# Designing a nanobody against ferredoxin:thioredoxin reductase

The surface of ferredoxin:thioredoxin reductase that this nanobody covers is a helical face bordered by loops, some carrying cysteines. Every structure and outcome here is computed, and none is confirmed by experiment.

Target: MDAQELYEQLKKIQEARGYRFNADMSLTMPLMRSLLANRERYGYMACPCRLASGTFDSDRDIICPCEYRDADLDEFGSCFCGLYVTDEWNKNPELRTTVPERRPPEKLLAALGKK

Starting nanobody: QVQLVESGGGVVQPGRSLRLSCAASGFTDVPLLMGWYRQAPGKQRELVARILIASGTTNYADSVKGRFTISRDNSKNTMYLQMNSLKPEDTAVYYCAAMGADGGGGEFDYWGQGTQVTVSS

Here is the predicted structure of the unmutated complex.
């Protein structure tokens, strides 16, 4: 499966549920490729922009689409990575603000400790 | 063939400003993350600022918040670090870093050679 195939599969499912992807394909496609690389590396599509521990139980919260996506979309219009965004975010660059890390600090430290 | 080239370092007096640039080339995909690190003599390299390219999210070390601003020119693959209100403690070699699309779970894979920033009275 390549990045375009993954994108089309996810688009079919996620847009039917009301989600939207970052409209800039020069940004969305690298994120898709990184999801596939993580799937090959870990056996699941860990968030590309976060440090993964490499175990399913420890990384469950950051398997894309992550546990934090809905709260981040509601508050900021974008998930942490910028893969999932609102329509308003896509249309209005001035709405694009920093998305703070919502993952609890203890989970971030656990991923570092595994190294 | 990925290349990161820093520029804009120099010698300045405390309280002055500098702007660092990082020109990125040779990436097949736009990087997922870019950032600035610094290393003072006898100290460990530390993260100064980073930007998540797709969301535009930025993060700063506590020591530079409110003084430094990371930004990116979307059209040029160039990242900037605007450094205001410089202090002697900011004296270091500053490195540009990037994570490619095939990178290892949030780690920086590519590094520049560094540019010296010296803040002295």
């Amino acid at each position: 499966m390549d990045a375009q195939e993954l994108y089309e599969q996810l688009k079919k499912i996620q847009e039917a549920r009301g989600y939207r992807f970052n409209a800039d394909m020069s940004l969305t496609m690298p994120l898709m490729r990184s999801l596939l690389a993580n799937r090959e590396r870990y056996g699941y599509m860990a968030c590309p922009c976060r440090l993964a521990s490499g175990t399913f139980d420890s990384d469950r919260d950051i398997i894309c689409p992550c546990e934090y996506r809905d709260a981040d979309l509601d508050e900021f219009g974008s998930c942490f990575c910028g893969l999932y965004v609102t329509d308003e975010w896509n249309k209005n660059p001035e709405l694009r603000t920093t998305v703070p890390e919502r993952r609890p600090p203890e989970k971030l430290l656990a991923a570092l400790g595994k190294k | 063939q990925v290349q990161l080239v820093e520029s804009g370092g120099g010698v300045v007096q405390p309280g002055r400003s500098l702007r660092l640039s990082c020109a990125a080339s040779g990436f097949t995909d736009v990087p997922l993350l870019m950032g600035w690190y610094r290393q003072a003599p006898g100290k460990q390299r530390e993260l100064v600022a980073r930007i998540l390219i797709a969301s535009g999210t930025t993060n700063y070390a506590d020591s530079v918040k409110g003084r430094f601003t990371i930004s990116r020119d979307n059209s040029k693959n160039t990242m900037y670090l605007q450094m205001n209100s410089l202090k002697p403690e900011d004296t270091a070699v500053y490195y540009c870093a990037a994570m490619g699309a095939d990178g290892g779970g949030g780690e920086f894979d590519y590094w520049g050679q560094g540019t010296q920033v010296t803040v002295s009275s």

Numbering runs sequentially along each chain, without an antibody scheme. Each candidate edits the best nanobody so far, called the template, and is compared with it.

## 1. G105R

Is G105R worth pursuing? Yes, it is predicted to bind better and becomes the template. In CDR3, Gly105 makes a backbone hydrogen bond with target Leu51; arginine instead lies against target Arg41, despite their like charges. Binder Leu32 also reaches target Pro48, and binder Gly104 bonds to target Asn38, gains that may outweigh the repulsion.

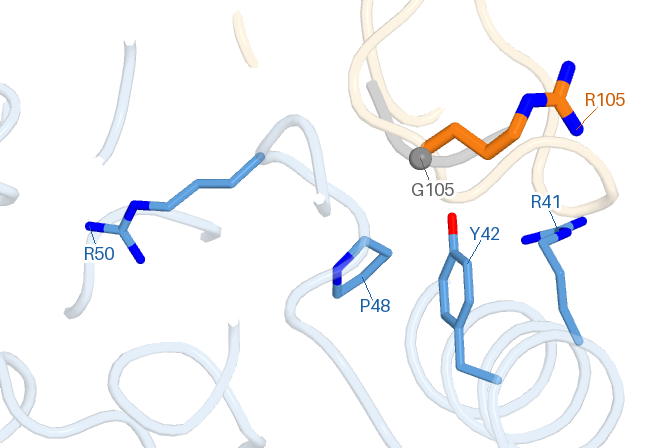
G105R near target Arg41 and Tyr42, with the old residue gray, the new orange and the target blue. In every panel, a dashed line is a polar contact in that particular model; the text follows the consensus of the predictions, so the two can differ.

## 2. D102L+G106L

Does D102L+G106L hold the target more firmly? No, modelled binding is far weaker. The template's Asp102 and Gly106 bond through their backbones to target Arg41 and Pro48, respectively. The candidate cannot be placed reliably, so contacts cannot explain the loss.

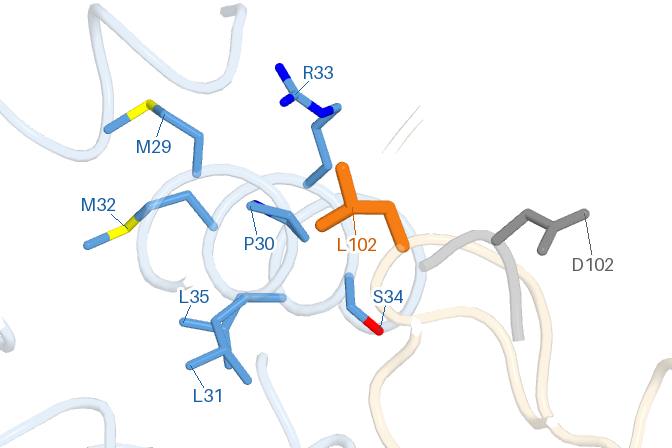
D102L laid onto the template's pose, near target Pro30, Arg33 and Ser34.

## 3. G106L

Could G106L alone weaken the interaction? Yes, it is expected to. Leucine touches target Cys49, Arg50 and Leu51, but glycine's backbone bond to target Pro48 disappears, along with the contacts gained in candidate 1. The loop may shift to accommodate the branched side chain.

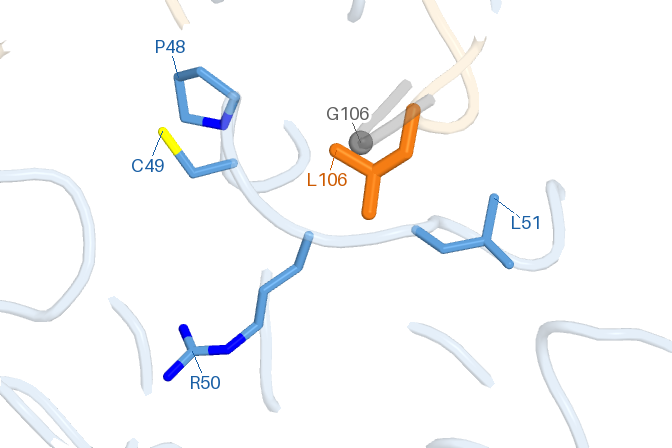
G106L beside target Pro48, Cys49, Arg50 and Leu51.

## 4. G103S+R105S

Can we order G103S+R105S without risking binding? No, predicted binding drops. Ser103 keeps the backbone bond to target Arg41, but Ser105 only grazes the surface where arginine rested. Binder Asp102 and Gly106 also lose their backbone bonds, though neither edit is isolated here.

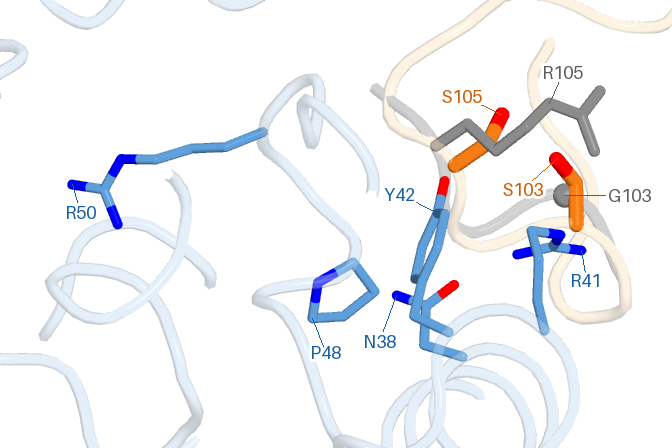
G103S+R105S near target Asn38, Arg41 and Tyr42.

## 5. L32F

Does L32F deserve a follow-up? No, it is predicted to bind far worse. In CDR1, Leu32 nestles among target Pro30, Leu31 and Pro48. The aromatic ring may be too large for that niche, but there is no trustworthy pose to check.

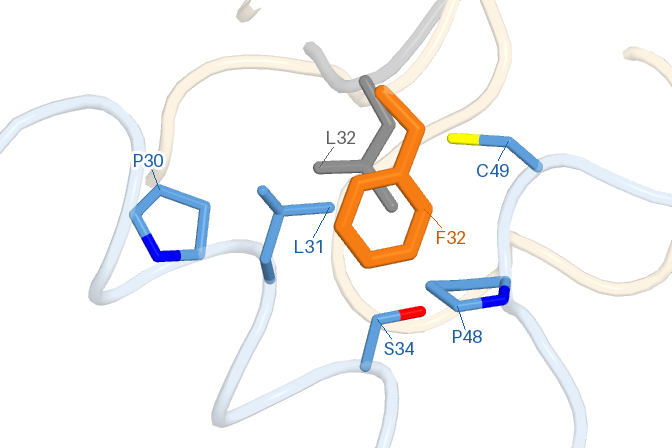
L32F laid onto the template's pose, near target Pro30, Leu31 and Pro48.

## 6. T58P

Does T58P tighten the grip? No, the modelled grip is far looser. In CDR2, Thr58 hydrogen-bonds to target Thr98 through both backbone and side chain. Proline, with neither an amide hydrogen nor a hydroxyl, merely rests against it, and binder Leu32 loses target Pro48.

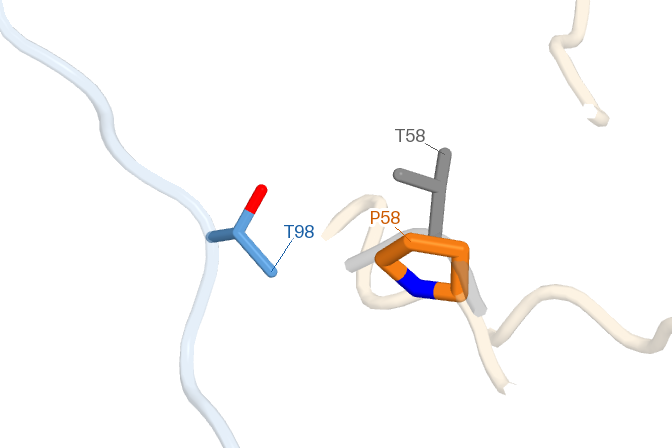
T58P beside target Thr98.

## 7. S55G+G103S

Could S55G+G103S weaken binding? Yes, the predicted loss is large. The template's Ser55, in CDR2, bonds to the backbone of target Phe80, while its Gly103 backbone bonds to target Arg41. Glycine lacks Ser55's hydroxyl, but the pose is uncertain, and this pair cannot tell us which edit matters.

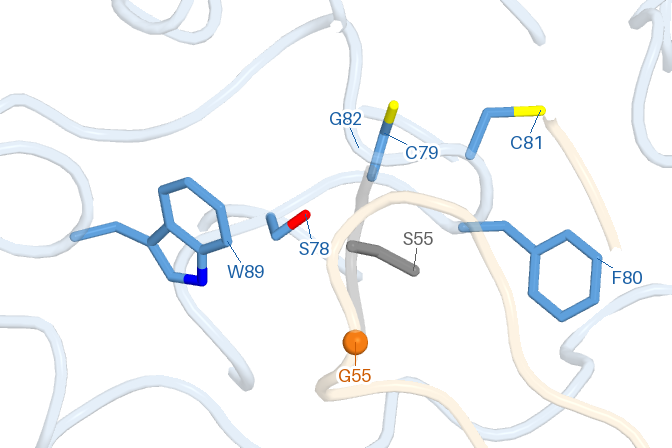
S55G laid onto the template's pose, near target Phe80 and Cys81.

## 8. D102Q

Can we make D102Q without losing binding? Yes, binding is expected to hold steady, and the template stays. Aspartate and glutamine both bond to target Arg41 through the backbone, which suggests the negative charge adds little.

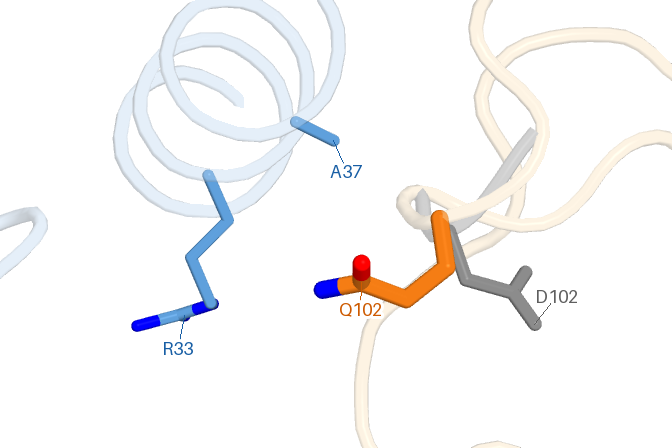
D102Q near target Arg33 and Ala37.

## 9. L52V+G104H

Is L52V+G104H worth taking further? No, computed binding is far worse. In CDR2, Leu52 contacts target Cys49 and Phe80; the shorter valine exchanges Phe80 for target Cys81. His104 leans on target Arg41 in place of glycine's bond to target Asn38. Among other shifts, binder Thr58 loses its backbone bond. Poorer hydrophobic packing is plausible, but either edit could be responsible.

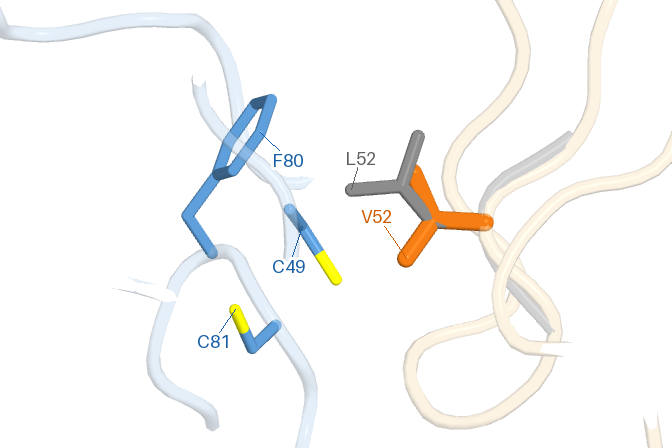
L52V beside target Cys49, Phe80 and Cys81.

## 10. A101L

Does A101L leave the target more firmly bound? No, far less firmly, by prediction. In CDR3, Ala101 sits against target Pro30, its backbone bonded to target Ser34. Leucine may crowd this close approach to the helix, although its placement is unresolved.

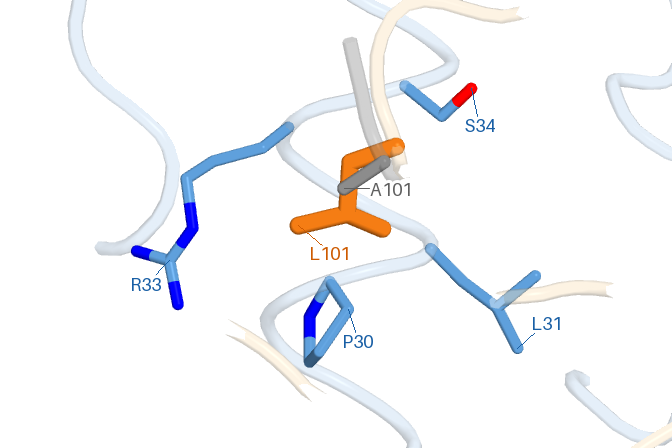
A101L laid onto the template's pose, near target Pro30 and Ser34.

## 11. D29W+A54I

Might D29W+A54I weaken the interaction? Yes, severely, in the model. In CDR1, Asp29 touches target Pro30 and forms a salt bridge with target Arg33. In CDR2, Ala54 fits against target Leu27 and Gly82, its backbone bonded to target Asn22. Lost charge or added bulk could hurt, and no dependable pose distinguishes them.

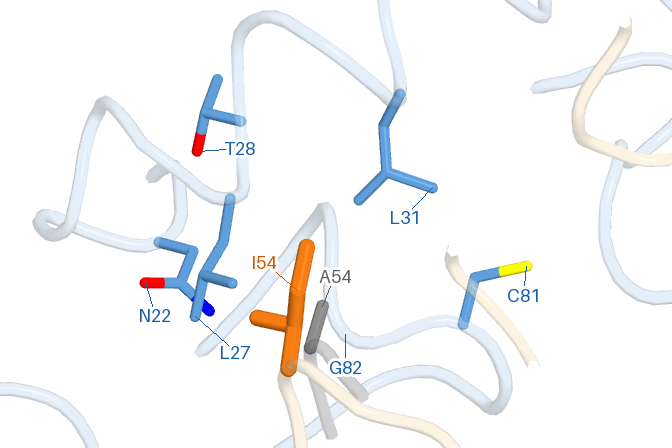
A54I laid onto the template's pose, near target Asn22, Leu27 and Gly82.

## 12. S55G

Can we order S55G alone and keep our binding? No, predicted binding falls steeply, and the complex has no reliable arrangement. This edit could by itself account for candidate 7. Losing the hydroxyl's bond to target Phe80 is a likely cause, though added flexibility may contribute.

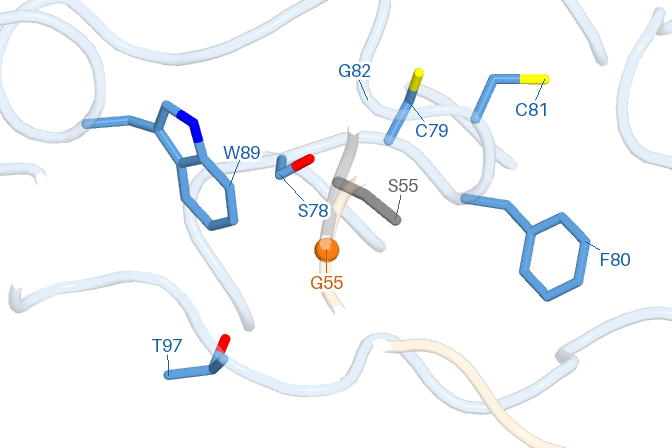
S55G near target Cys79, Phe80 and Cys81.

## 13. L32I

Is L32I worth pursuing? Yes, it is expected to bind better and becomes the template, retaining G105R. Isoleucine keeps leucine's contacts with target Pro30 and Leu31 but drops target Pro48. The contacts do not explain the gain; perhaps its branching suits the helix surface.

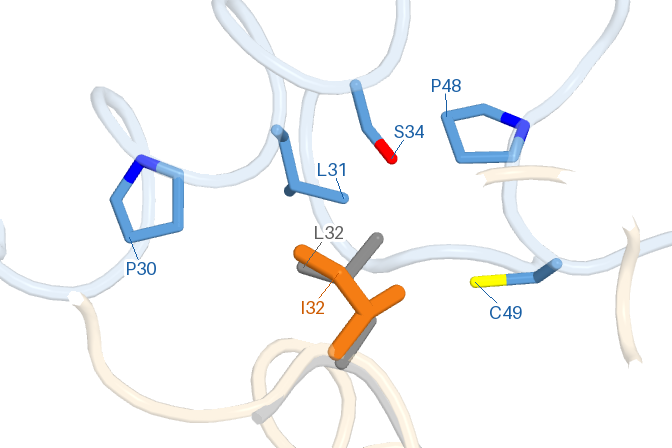
L32I near target Pro30, Leu31 and Pro48.

## 14. G106Q

Does G106Q give a firmer hold? No, the modelled hold is about the same, so glycine stays. Glutamine just brushes target Leu51 and gives up the backbone bond to target Pro48. Other CDR3 backbone bonds vanish too, while binder Ile32 gains Pro48. Losing glycine's bond therefore seems insufficient to explain the G106L result.

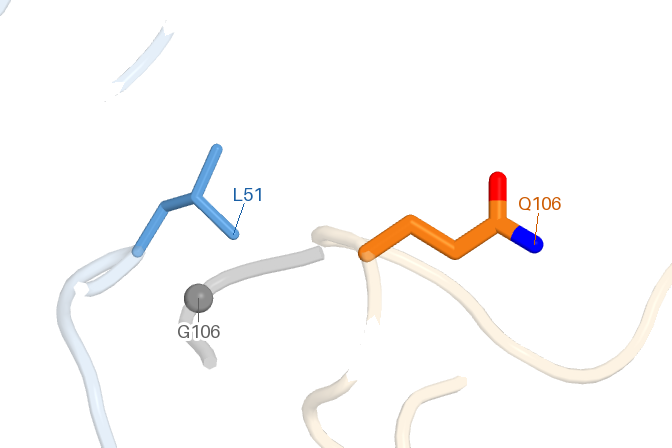
G106Q near target Leu51, with the template laid onto the new pose.

## 15. G104P+R105A

Could G104P+R105A weaken the interaction? That is unlikely: it is predicted to strengthen it, and both edits join the template. Pro104 gives up glycine's bond to target Asn38 and takes over Arg105's packing against target Arg41. Ala105 touches target Tyr42 and bonds to it through the backbone. Binder Ile32 gains target Pro48, while backbone bonds to target Ser34 and Cys81 disappear. A stiffer loop and relief of charge repulsion may both help, but we cannot divide the credit.

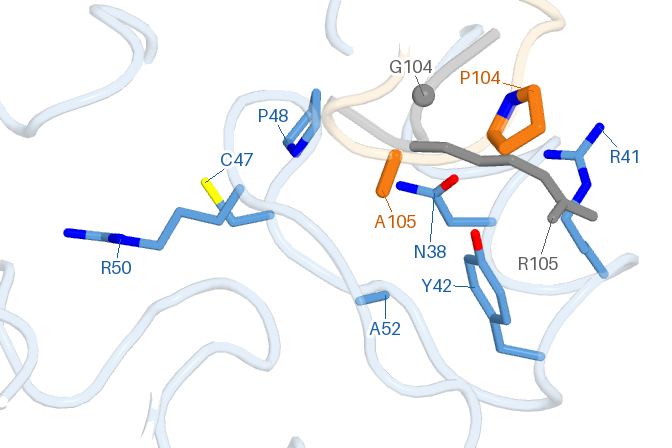
G104P+R105A near target Asn38, Arg41 and Tyr42.

## 16. G103S

Can we add G103S without sacrificing binding? Yes, computed binding stays about level, and the template is unchanged. Serine preserves glycine's backbone bond to target Arg41, and binder Gly106 gains one with target Arg50, to no evident benefit. This hints that R105S drives the loss in candidate 4, although the templates differ.

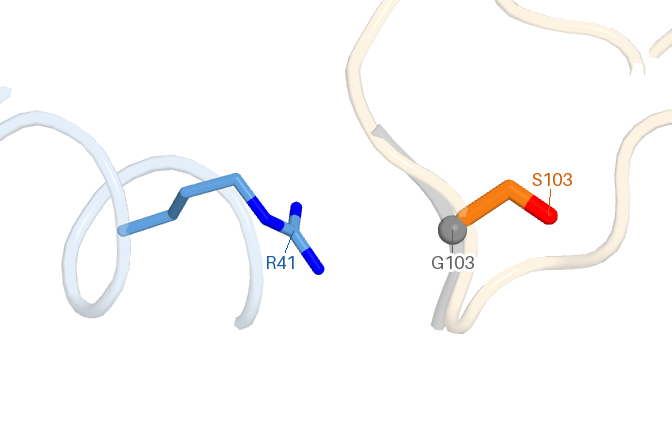
G103S beside target Arg41.

## 17. T58V

Is T58V worth adopting? Not for binding, which is predicted to stay similar, so threonine remains. Valine loses the side-chain bond to target Thr98 but keeps the backbone one. Set beside T58P, this suggests the backbone matters more than the hydroxyl.

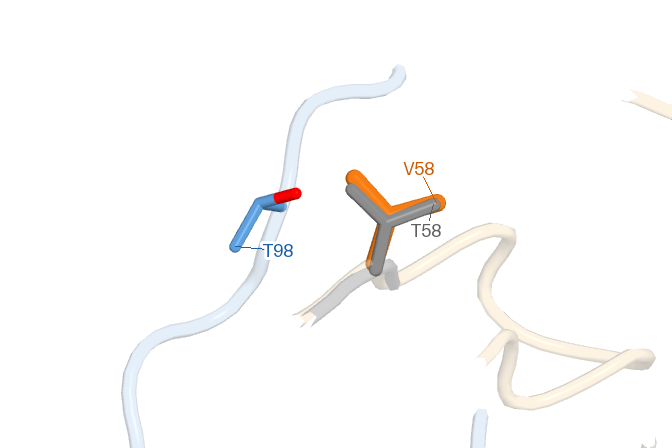
T58V beside target Thr98.

## What this target wants

The best design carries L32I+G104P+G105A relative to the start and is predicted to bind far better, with a confidently modelled interface.

Its sequence: QVQLVESGGGVVQPGRSLRLSCAASGFTDVPILMGWYRQAPGKQRELVARILIASGTTNYADSVKGRFTISRDNSKNTMYLQMNSLKPEDTAVYYCAAMGADGPAGEFDYWGQGTQVTVSS

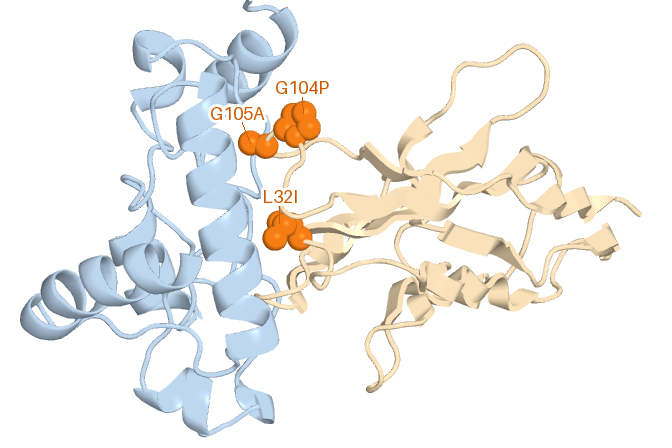
The final complex, with the target pale blue, the binder pale orange and side chains that differ from the start as orange spheres.

Against the target's helical face, the predictions favor compact nonpolar side chains: isoleucine at binder position 32 and alanine at 101. Binder Asp29 supplies a salt bridge there, though its value is never tested alone. Against the target's loops, they favor keeping the binder's Ser55 hydroxyl and a hydrogen-bonding backbone at 58, with Leu52 and Ala54 supported only by paired edits.

Near target Arg41 and Tyr42, they favor binder Pro104 and Ala105 together, in a loop that makes its hydrogen bonds through the backbone. Glutamine at binder position 102 or 106, serine at 103 and valine at 58 are tolerated in the templates tested. The predictions argue against phenylalanine at 32, glycine at 55, proline at 58 and leucine at 101 or 106.